# Fitting a minibinder to integration host factor subunit beta

The starting design is a 74-residue minibinder that lays its first strand alongside a target strand and rests its second helix on a hydrophobic surface. The target is integration host factor subunit beta from Bacteria candidate phyla. All structures and binding outcomes here are computed, not measured.

Target sequence: MNLRKEDIVRDIASETGLSMVETKAVVNAFMSKIIEGIRTGKRIELRGFGVFTSRMRKERVARNPKTGKKLNVPACMVPVFKPSKTLRKTVGSKH

Starting design: DDEEEMVFVADVIEIDGGYELELEIKTKSPKIKKEAEEMFEEVEEMAEKGEDLYEILLETIFAMFLLGFLALNQ

In silico complex, binder last:
């Protein structure tokens, strides 16, 4: 699959009647809100699609894969995405 | 109910001259794992070239969105 952001933006603009400029701004703002939520430790739940959350990665020592040198990797919040199975269940699957 | 959990974690690590992208892909589907690795190859190239960190993060989140569509339709 080779979807690009520009293709999605163009499709959305065409379907909604918004300009490319307006559509790109909304899409970028949406992505920025997800990034902001991850950086602040929030959980962003998109019902029917999945959940963006964060995991604290503790400070550690790792190796630079290019040089083999040890490097200190500081503690940080890293993005975690957990896709939902809801699309496969949207047609009132069996109970 | 034993629902299979699928988890994607992407860690952007500052290194000399750029960034290193470390991926954790938890799935029982070899197809999804391969697709995830392929989707992140471009992001890994951006990181190695030392492109802007925020742009690398945006592309990372976008790749995760695309994986969501793939996972839900498989």
């Amino acid at each position: 699959m080779n979807l690009r952001k520009e293709d999605i933006v163009r499709d959305i603009a065409s379907e909604t009647g918004l300009s490319m400029v307006e559509t790109k701004a909304v899409v970028n703002a949406f992505m920025s809100k997800i990034i902001e939520g991850i950086r602040t430790g929030k959980r962003i739940e998109l019902r029917g699609f999945g959940v963006f959350t964060s995991r604290m990665r503790k400070e550690r020592v790792a190796r630079n894969p290019k040089t083999g040198k040890k490097l200190n990797v500081p503690a940080c919040m890293v993005p975690v995405f957990k896709p939902s199975k809801t699309l496969r269940k949207t047609v009132g699957s069996k109970h | 109910d034993d629902e299979e959990e699928m988890v994607f974690v992407a860690d952007v690590i500052e290194i000399d001259g750029g960034y290193e992208l470390e991926l954790e892909i938890k799935t029982k589907s070899p197809k999804i794992k391969k697709e995830a690795e392929e989707m992140f190859e471009e992001v890994e190239e951006m990181a190695e070239k030392g492109e802007d960190l925020y742009e690398i993060l945006l592309e990372t989140i976008f790749a995760m969105f695309l994986l969501g569509f793939l996972a839900l339709n498989q």

Each step alters the parent sequence, meaning the best design so far. Replaced residues always belong to the binder.

## The second helix and its surroundings

Should we prioritize glutamate in place of Phe65, phenylalanine in place of Leu66 and leucine in place of Phe69? No, predicted binding falls sharply. In the parent, Phe65 nestles among the target's Phe30, Met31, Ile34, Leu46, Phe49 and Phe52, while Leu66 meets target Leu3 and Ile8, and Phe69 grazes target Phe49. The variant has no reliable modelled placement. Burying a charge at 65 is the likeliest cost, though the three replacements cannot be separated.

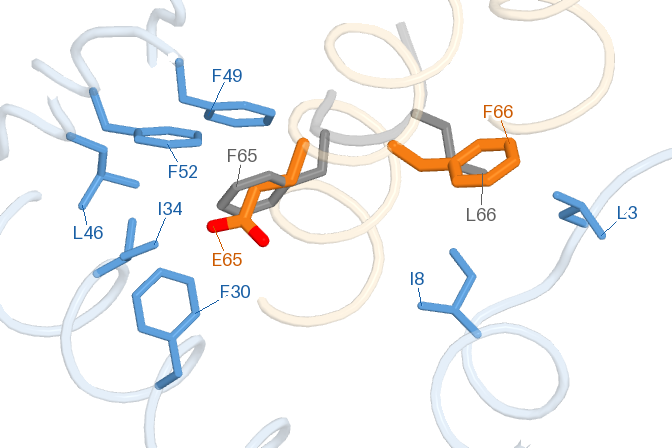
Glutamate in place of Phe65 and phenylalanine in place of Leu66 near target Leu3, Ile8, Phe30 and Phe49, with old side chains gray, new ones orange and target residues blue. Dashes in these pictures mark polar contacts in a single prediction; some don't hold up in repeat predictions, and the text doesn't count them.

Before ordering lysine in place of Glu4, isoleucine in place of Asp16 and leucine in place of Ile61, should we expect harm? Yes, predicted binding suffers. Ile61 lies against target Ile34, Ile35 and Phe52, and the variant's position is uncertain. The loop replacements remove Asp16's salt bridge to target Lys69 and put a positive charge near target Lys85, either of which could hurt.

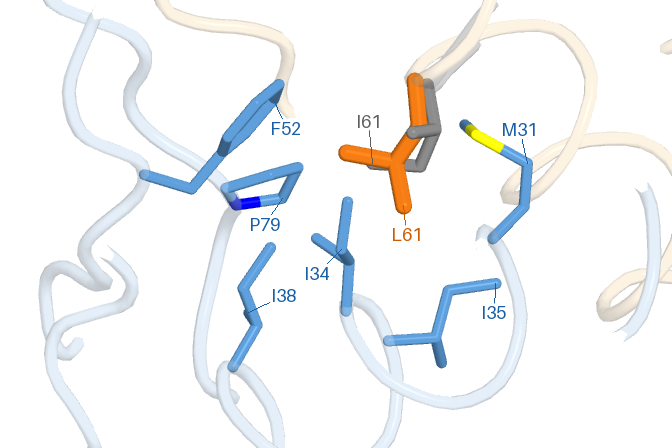
Leucine in place of Ile61, beside target Ile34, Ile35 and Phe52.

Is a variant with alanine in place of Glu24, phenylalanine in place of Ile61 and glutamine in place of Phe62 better, worse or the same? Far worse, by prediction. No convincing complex emerges. Glu24, on the second strand, had paired with target Arg55, and Phe62 had covered target Arg4, Lys5, Ile8 and Met31. Polar glutamine probably covers that patch poorly, and a ring at 61 may crowd its neighbours.

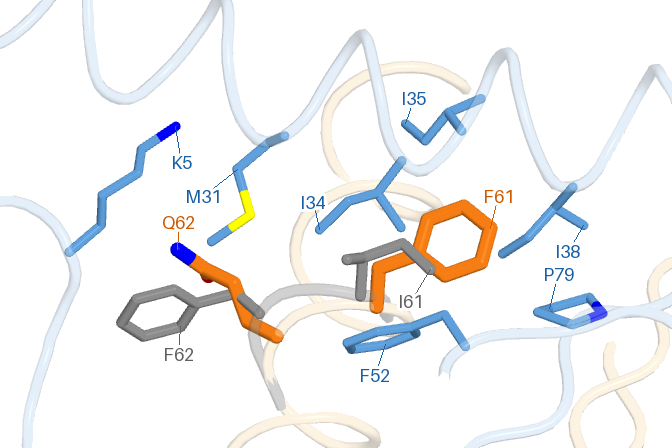
Phenylalanine in place of Ile61 and glutamine in place of Phe62, overlaid on the earlier pose near target Lys5, Met31 and Ile35.

True or false: leucine in place of Glu24 with alanine in place of Phe69 leaves binding about equal? False; the variant is predicted to bind worse. Its placement is doubtful. Leucine cannot form a salt bridge with target Arg55, and alanine is presumably too short to reach target Phe49.

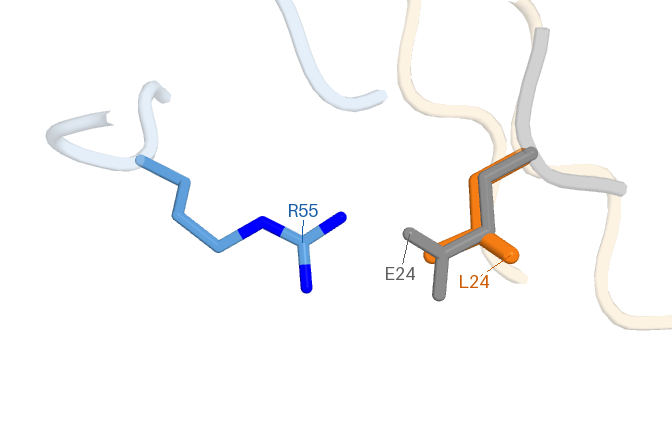
Leucine in place of Glu24, overlaid on the earlier pose beside target Arg55.

Tighter, looser or the same with glycine in place of Asp16, threonine in place of Ile61 and glutamine in place of Asn73? Looser, the prediction says. Thr61 keeps isoleucine's partners and adds target Met31, but brings a hydroxyl into oily surroundings. Gly16 gives up the bridge to target Lys69, and position 73 stays off the interface. Binder Glu48 and Met64 also lose contacts with target Lys66 and Phe52, respectively.

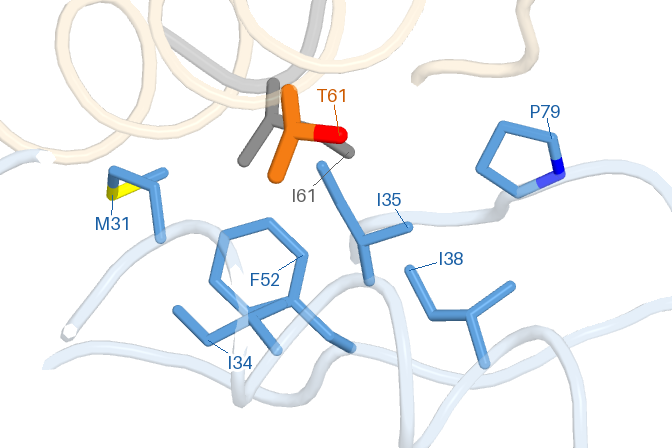
Threonine in place of Ile61, among target Met31, Ile34, Ile35 and Phe52.

## Where strands and helix meet the target

Do proline in place of Ala10 and valine in place of Phe62 deserve priority? No, expected binding drops steeply. Ala10, in the first strand, makes a backbone hydrogen bond with target Pro79. Proline lacks the amide hydrogen for that bond, and valine offers target Ile8 and Met31 much less surface than phenylalanine. Either could explain why the variant finds no dependable position.

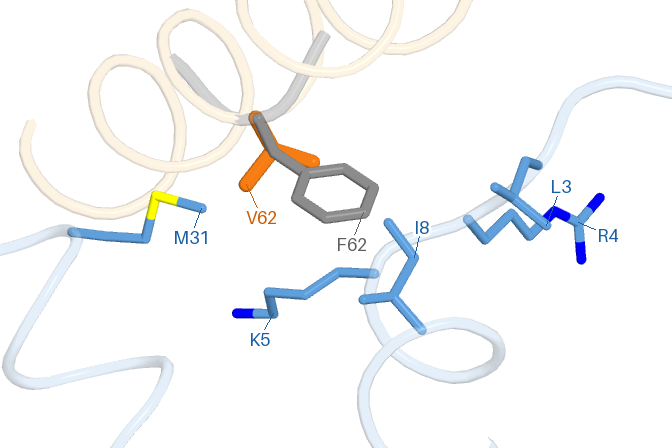
Valine in place of Phe62, near target Arg4, Lys5, Ile8 and Met31.

Would ordering asparagine in place of Glu4, leucine in place of Glu22 and leucine in place of Met64 risk weaker binding? Yes, predicted binding suffers badly. The complex cannot be modelled with confidence. Glu4 only brushed target Lys85, but Glu22 on the second strand bridged to target Arg60. Helical Met64 lay against target Phe52, Pro79 and Phe81, where shorter, branched leucine may fit less well.

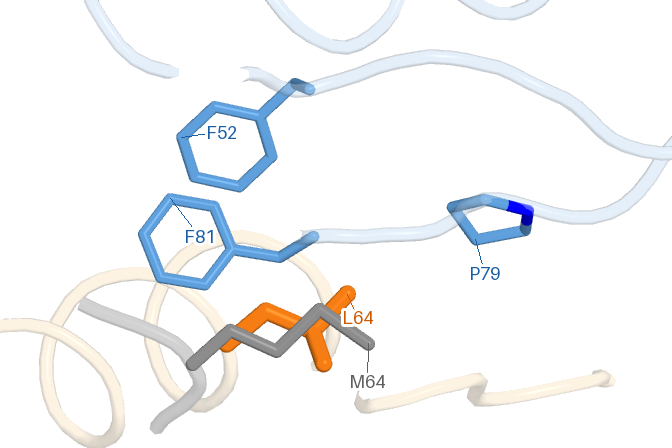
Leucine in place of Met64, beside target Phe52, Pro79 and Phe81.

How does a variant with asparagine in place of Glu5, glutamate in place of Ile13 and glutamine in place of Glu22 compare with the parent sequence? Predicted binding is about the same. Gln22 releases target Arg60, but Glu13 on the first strand takes over that salt bridge, surrendering isoleucine's contact with target Val73. The handover may offset the loss. Asn5 drops a bridge to target Lys82, which appears dispensable in this combination.

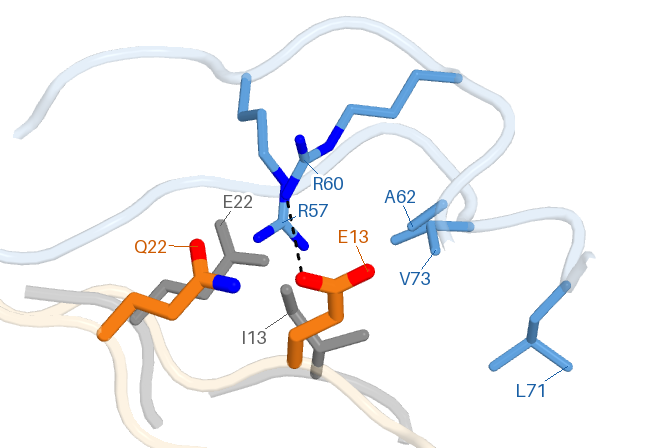
Glutamate in place of Ile13 and glutamine in place of Glu22, near target Arg60 and Val73.

Is it true that valine in place of Ile61, tyrosine in place of Leu66 and asparagine in place of Leu70 leave binding unchanged? No, predicted binding weakens. Val61 retains isoleucine's partners and adds target Met31, whereas Tyr66 keeps target Ile8 but loses Leu3. Position 70 makes no lasting target contact, although asparagine could destabilize the helix. No single cause is established.

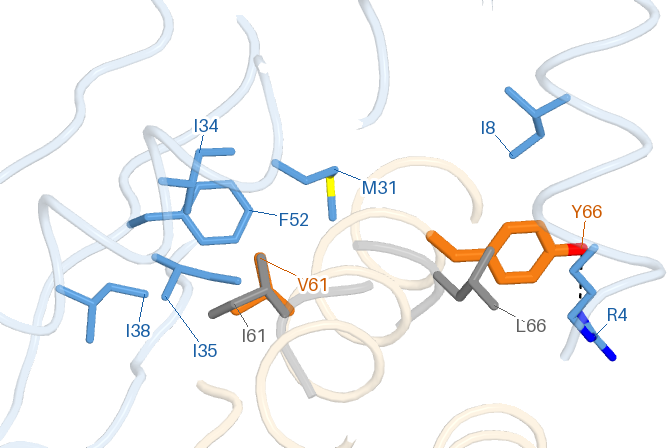
Valine in place of Ile61 and tyrosine in place of Leu66, near target Ile8, Met31 and Ile35.

## The helix face toward target Pro79 and Ile35

What is the verdict on glutamate in place of Leu53 and tyrosine in place of Met64? Tighter, by prediction. Tyr64 keeps methionine's contacts with target Phe52, Pro79 and Phe81, adds Val80, and hydrogen bonds to the backbone of Pro79. A ring with a polar tip plausibly suits a hydrophobic site bordered by exposed backbone. Position 53 is off the interface, but its contribution cannot be excluded. Both replacements enter the parent sequence.

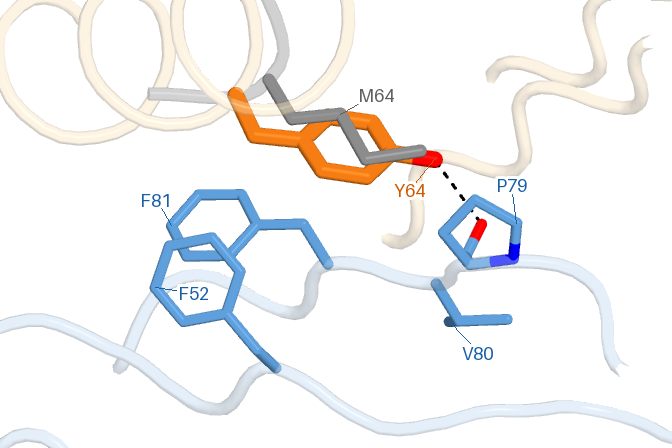
Tyrosine in place of Met64, with target Phe52, Pro79, Val80 and Phe81.

Should we prioritize leucine in place of Glu3, glutamate in place of Leu58 and valine in place of Ile61? Yes, predicted binding rises. Leu3, in the opening loop, trades a salt bridge with target Lys85 for nonpolar contact. Glu58 keeps target Ile35 but leaves Met31, and Val61 preserves contact with target Met31, Ile34 and Ile35. Binder Leu57 and Phe62 gain target Arg39 and Leu3, respectively, while a few other contacts lapse. Val61 also appeared in a losing variant, so its effect may depend on its company. All three carry forward.

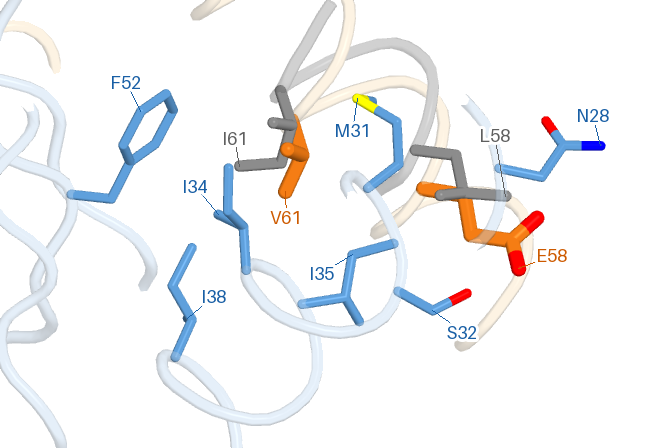
Valine in place of Ile61 and glutamate in place of Leu58, near target Met31, Ile34 and Ile35.

Before we order serine in place of Asp1, methionine in place of Leu57 and valine in place of Ala71, will they hurt? No, they are predicted to help. Met57 stays against target Ile35 and Pro79 but leaves Arg39, Val71 meets target Pro83 as alanine did, and Ser1 remains clear of the target. The contacts do not explain the gain, though a snugger hydrophobic fit is possible. This becomes the parent sequence.

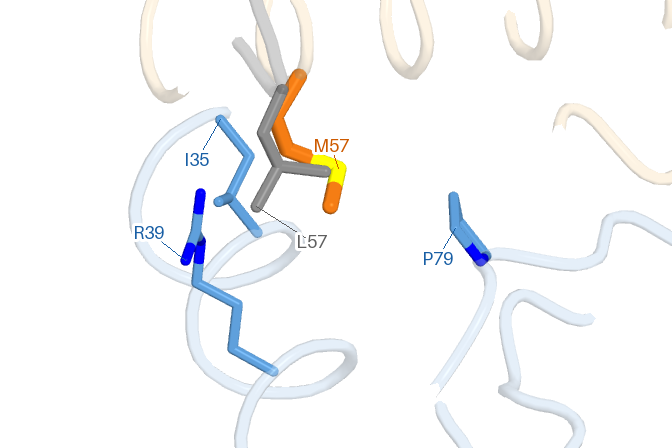
Methionine in place of Leu57, near target Ile35, Arg39 and Pro79.

Better, worse or the same with valine in place of Ile13, phenylalanine in place of Tyr54 and methionine in place of Val61? Worse, in the model. Val13 still touches target Val73, but Phe54 leaves target Ile35 and only skims Arg39. Met61 exchanges target Met31 and Ile34 for Ile38 and Pro79. Binder Ala10 loses its backbone bond, and Glu58 loses both target Ile35 and a salt bridge it has acquired with target Lys5. The longer residue at 61 may be nudging the binder out of position.

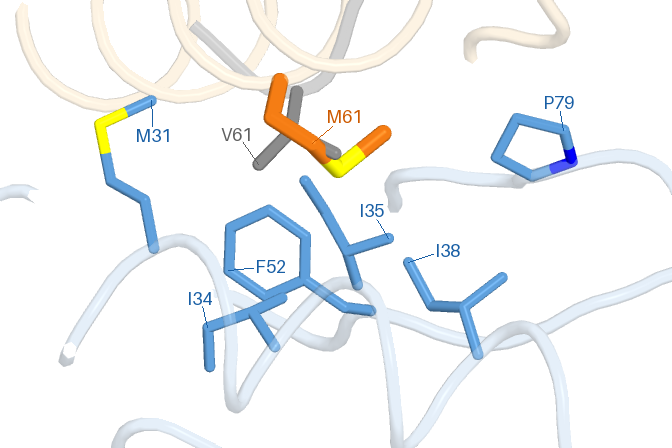
Methionine in place of Val61, among target Met31, Ile34, Ile35, Ile38 and Pro79.

## The opening loop and first strand

True or false: glycine in place of Glu4, glutamate in place of Val7 and arginine in place of Glu38 leave binding about equal? True, as predicted. Glu7 keeps valine's contact with target Lys82, adds Val80 and forms a salt bridge with Arg55. Gly4 loses target Lys85, and position 38, in the first helix, faces no target residue. An exposed bridge may gain little because water already stabilizes both charges.

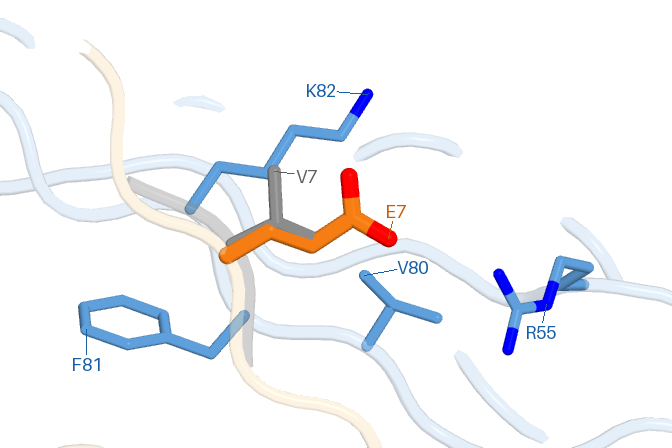
Glutamate in place of Val7, beside target Arg55, Val80 and Lys82.

Tighter, looser or the same with lysine in place of Glu4, leucine in place of Phe8 and valine in place of Tyr64? Far looser, by prediction. No trustworthy placement is found. Valine cannot reproduce tyrosine's broad contact or its hydrogen bond to target Pro79. Leu8 could keep the backbone bond to target Phe81 but removes the ring beside Pro83, and Lys4 may repel target Lys85.

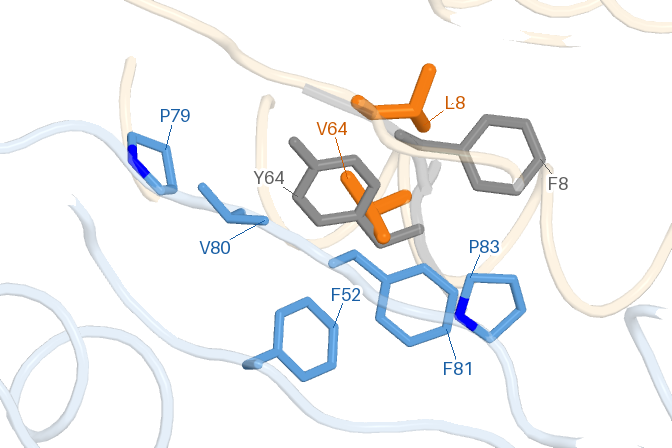
Valine in place of Tyr64 and leucine in place of Phe8, near target Phe52, Pro79, Phe81 and Pro83.

Should we prioritize glycine in place of Glu4, glutamate in place of Val7 and histidine in place of Glu20? There is no particular reason to; predicted binding is essentially unchanged. Glu7 again bridges to target Arg55, Gly4 scarcely reaches target Lys85, and His20 on the second strand rests against target Pro65 as glutamate did. The parent sequence stays.

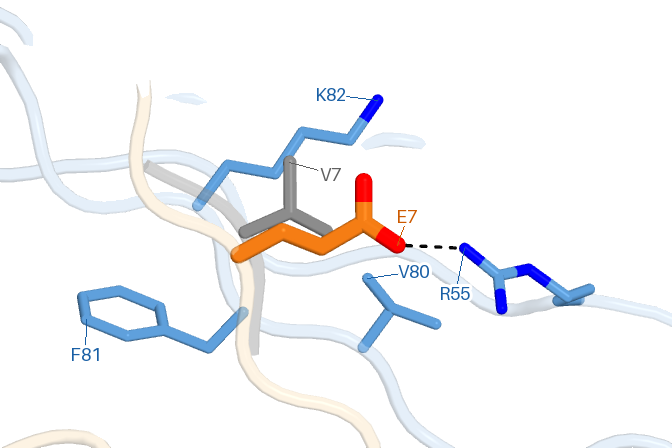
Glutamate in place of Val7, with target Arg55, Val80 and Lys82.

## The interface as a whole

The best design carries Ser1, Leu3, Glu53, Met57, Glu58, Val61, Tyr64 and Val71. It has a confidently modelled interface and is predicted to bind far better than the start.

Final design: SDLEEMVFVADVIEIDGGYELELEIKTKSPKIKKEAEEMFEEVEEMAEKGEDEYEIMEETVFAYFLLGFLVLNQ

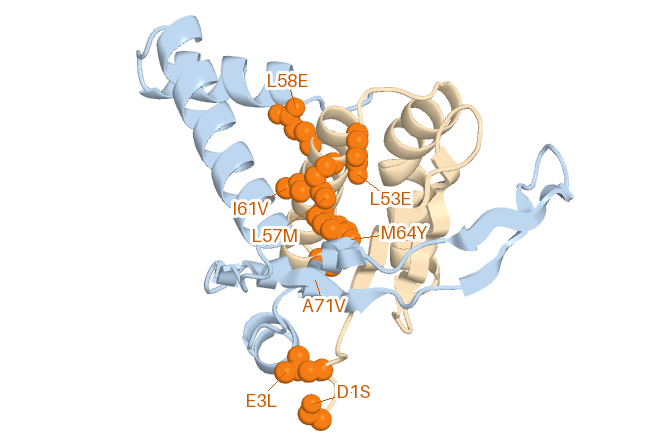
The final complex, with the target pale blue, the binder pale orange and side chains that differ from the start as orange spheres.

What does this target want? The predictions favor a hydrophobic second helix, with phenylalanines at binder positions 62 and 65, compact valine at 61, methionine at 57 and tyrosine at 64 reaching the backbone of target Pro79. They also favor a first strand whose Phe8 and Ala10 hydrogen bond to target Phe81 and Pro79. Around this core, acidic binder residues at 11, 16, 22, 24 and 58 meet target Arg57, Lys69, Arg60, Arg55 and Lys5, respectively, although Arg60 can be reached from position 13 instead.

Since replacements came in groups, the cautions are inferences. The predictions argue against charge at 65, proline at 10, smaller residues at 62 or 64, bulk at 61, and removing acidic partners without supplying others.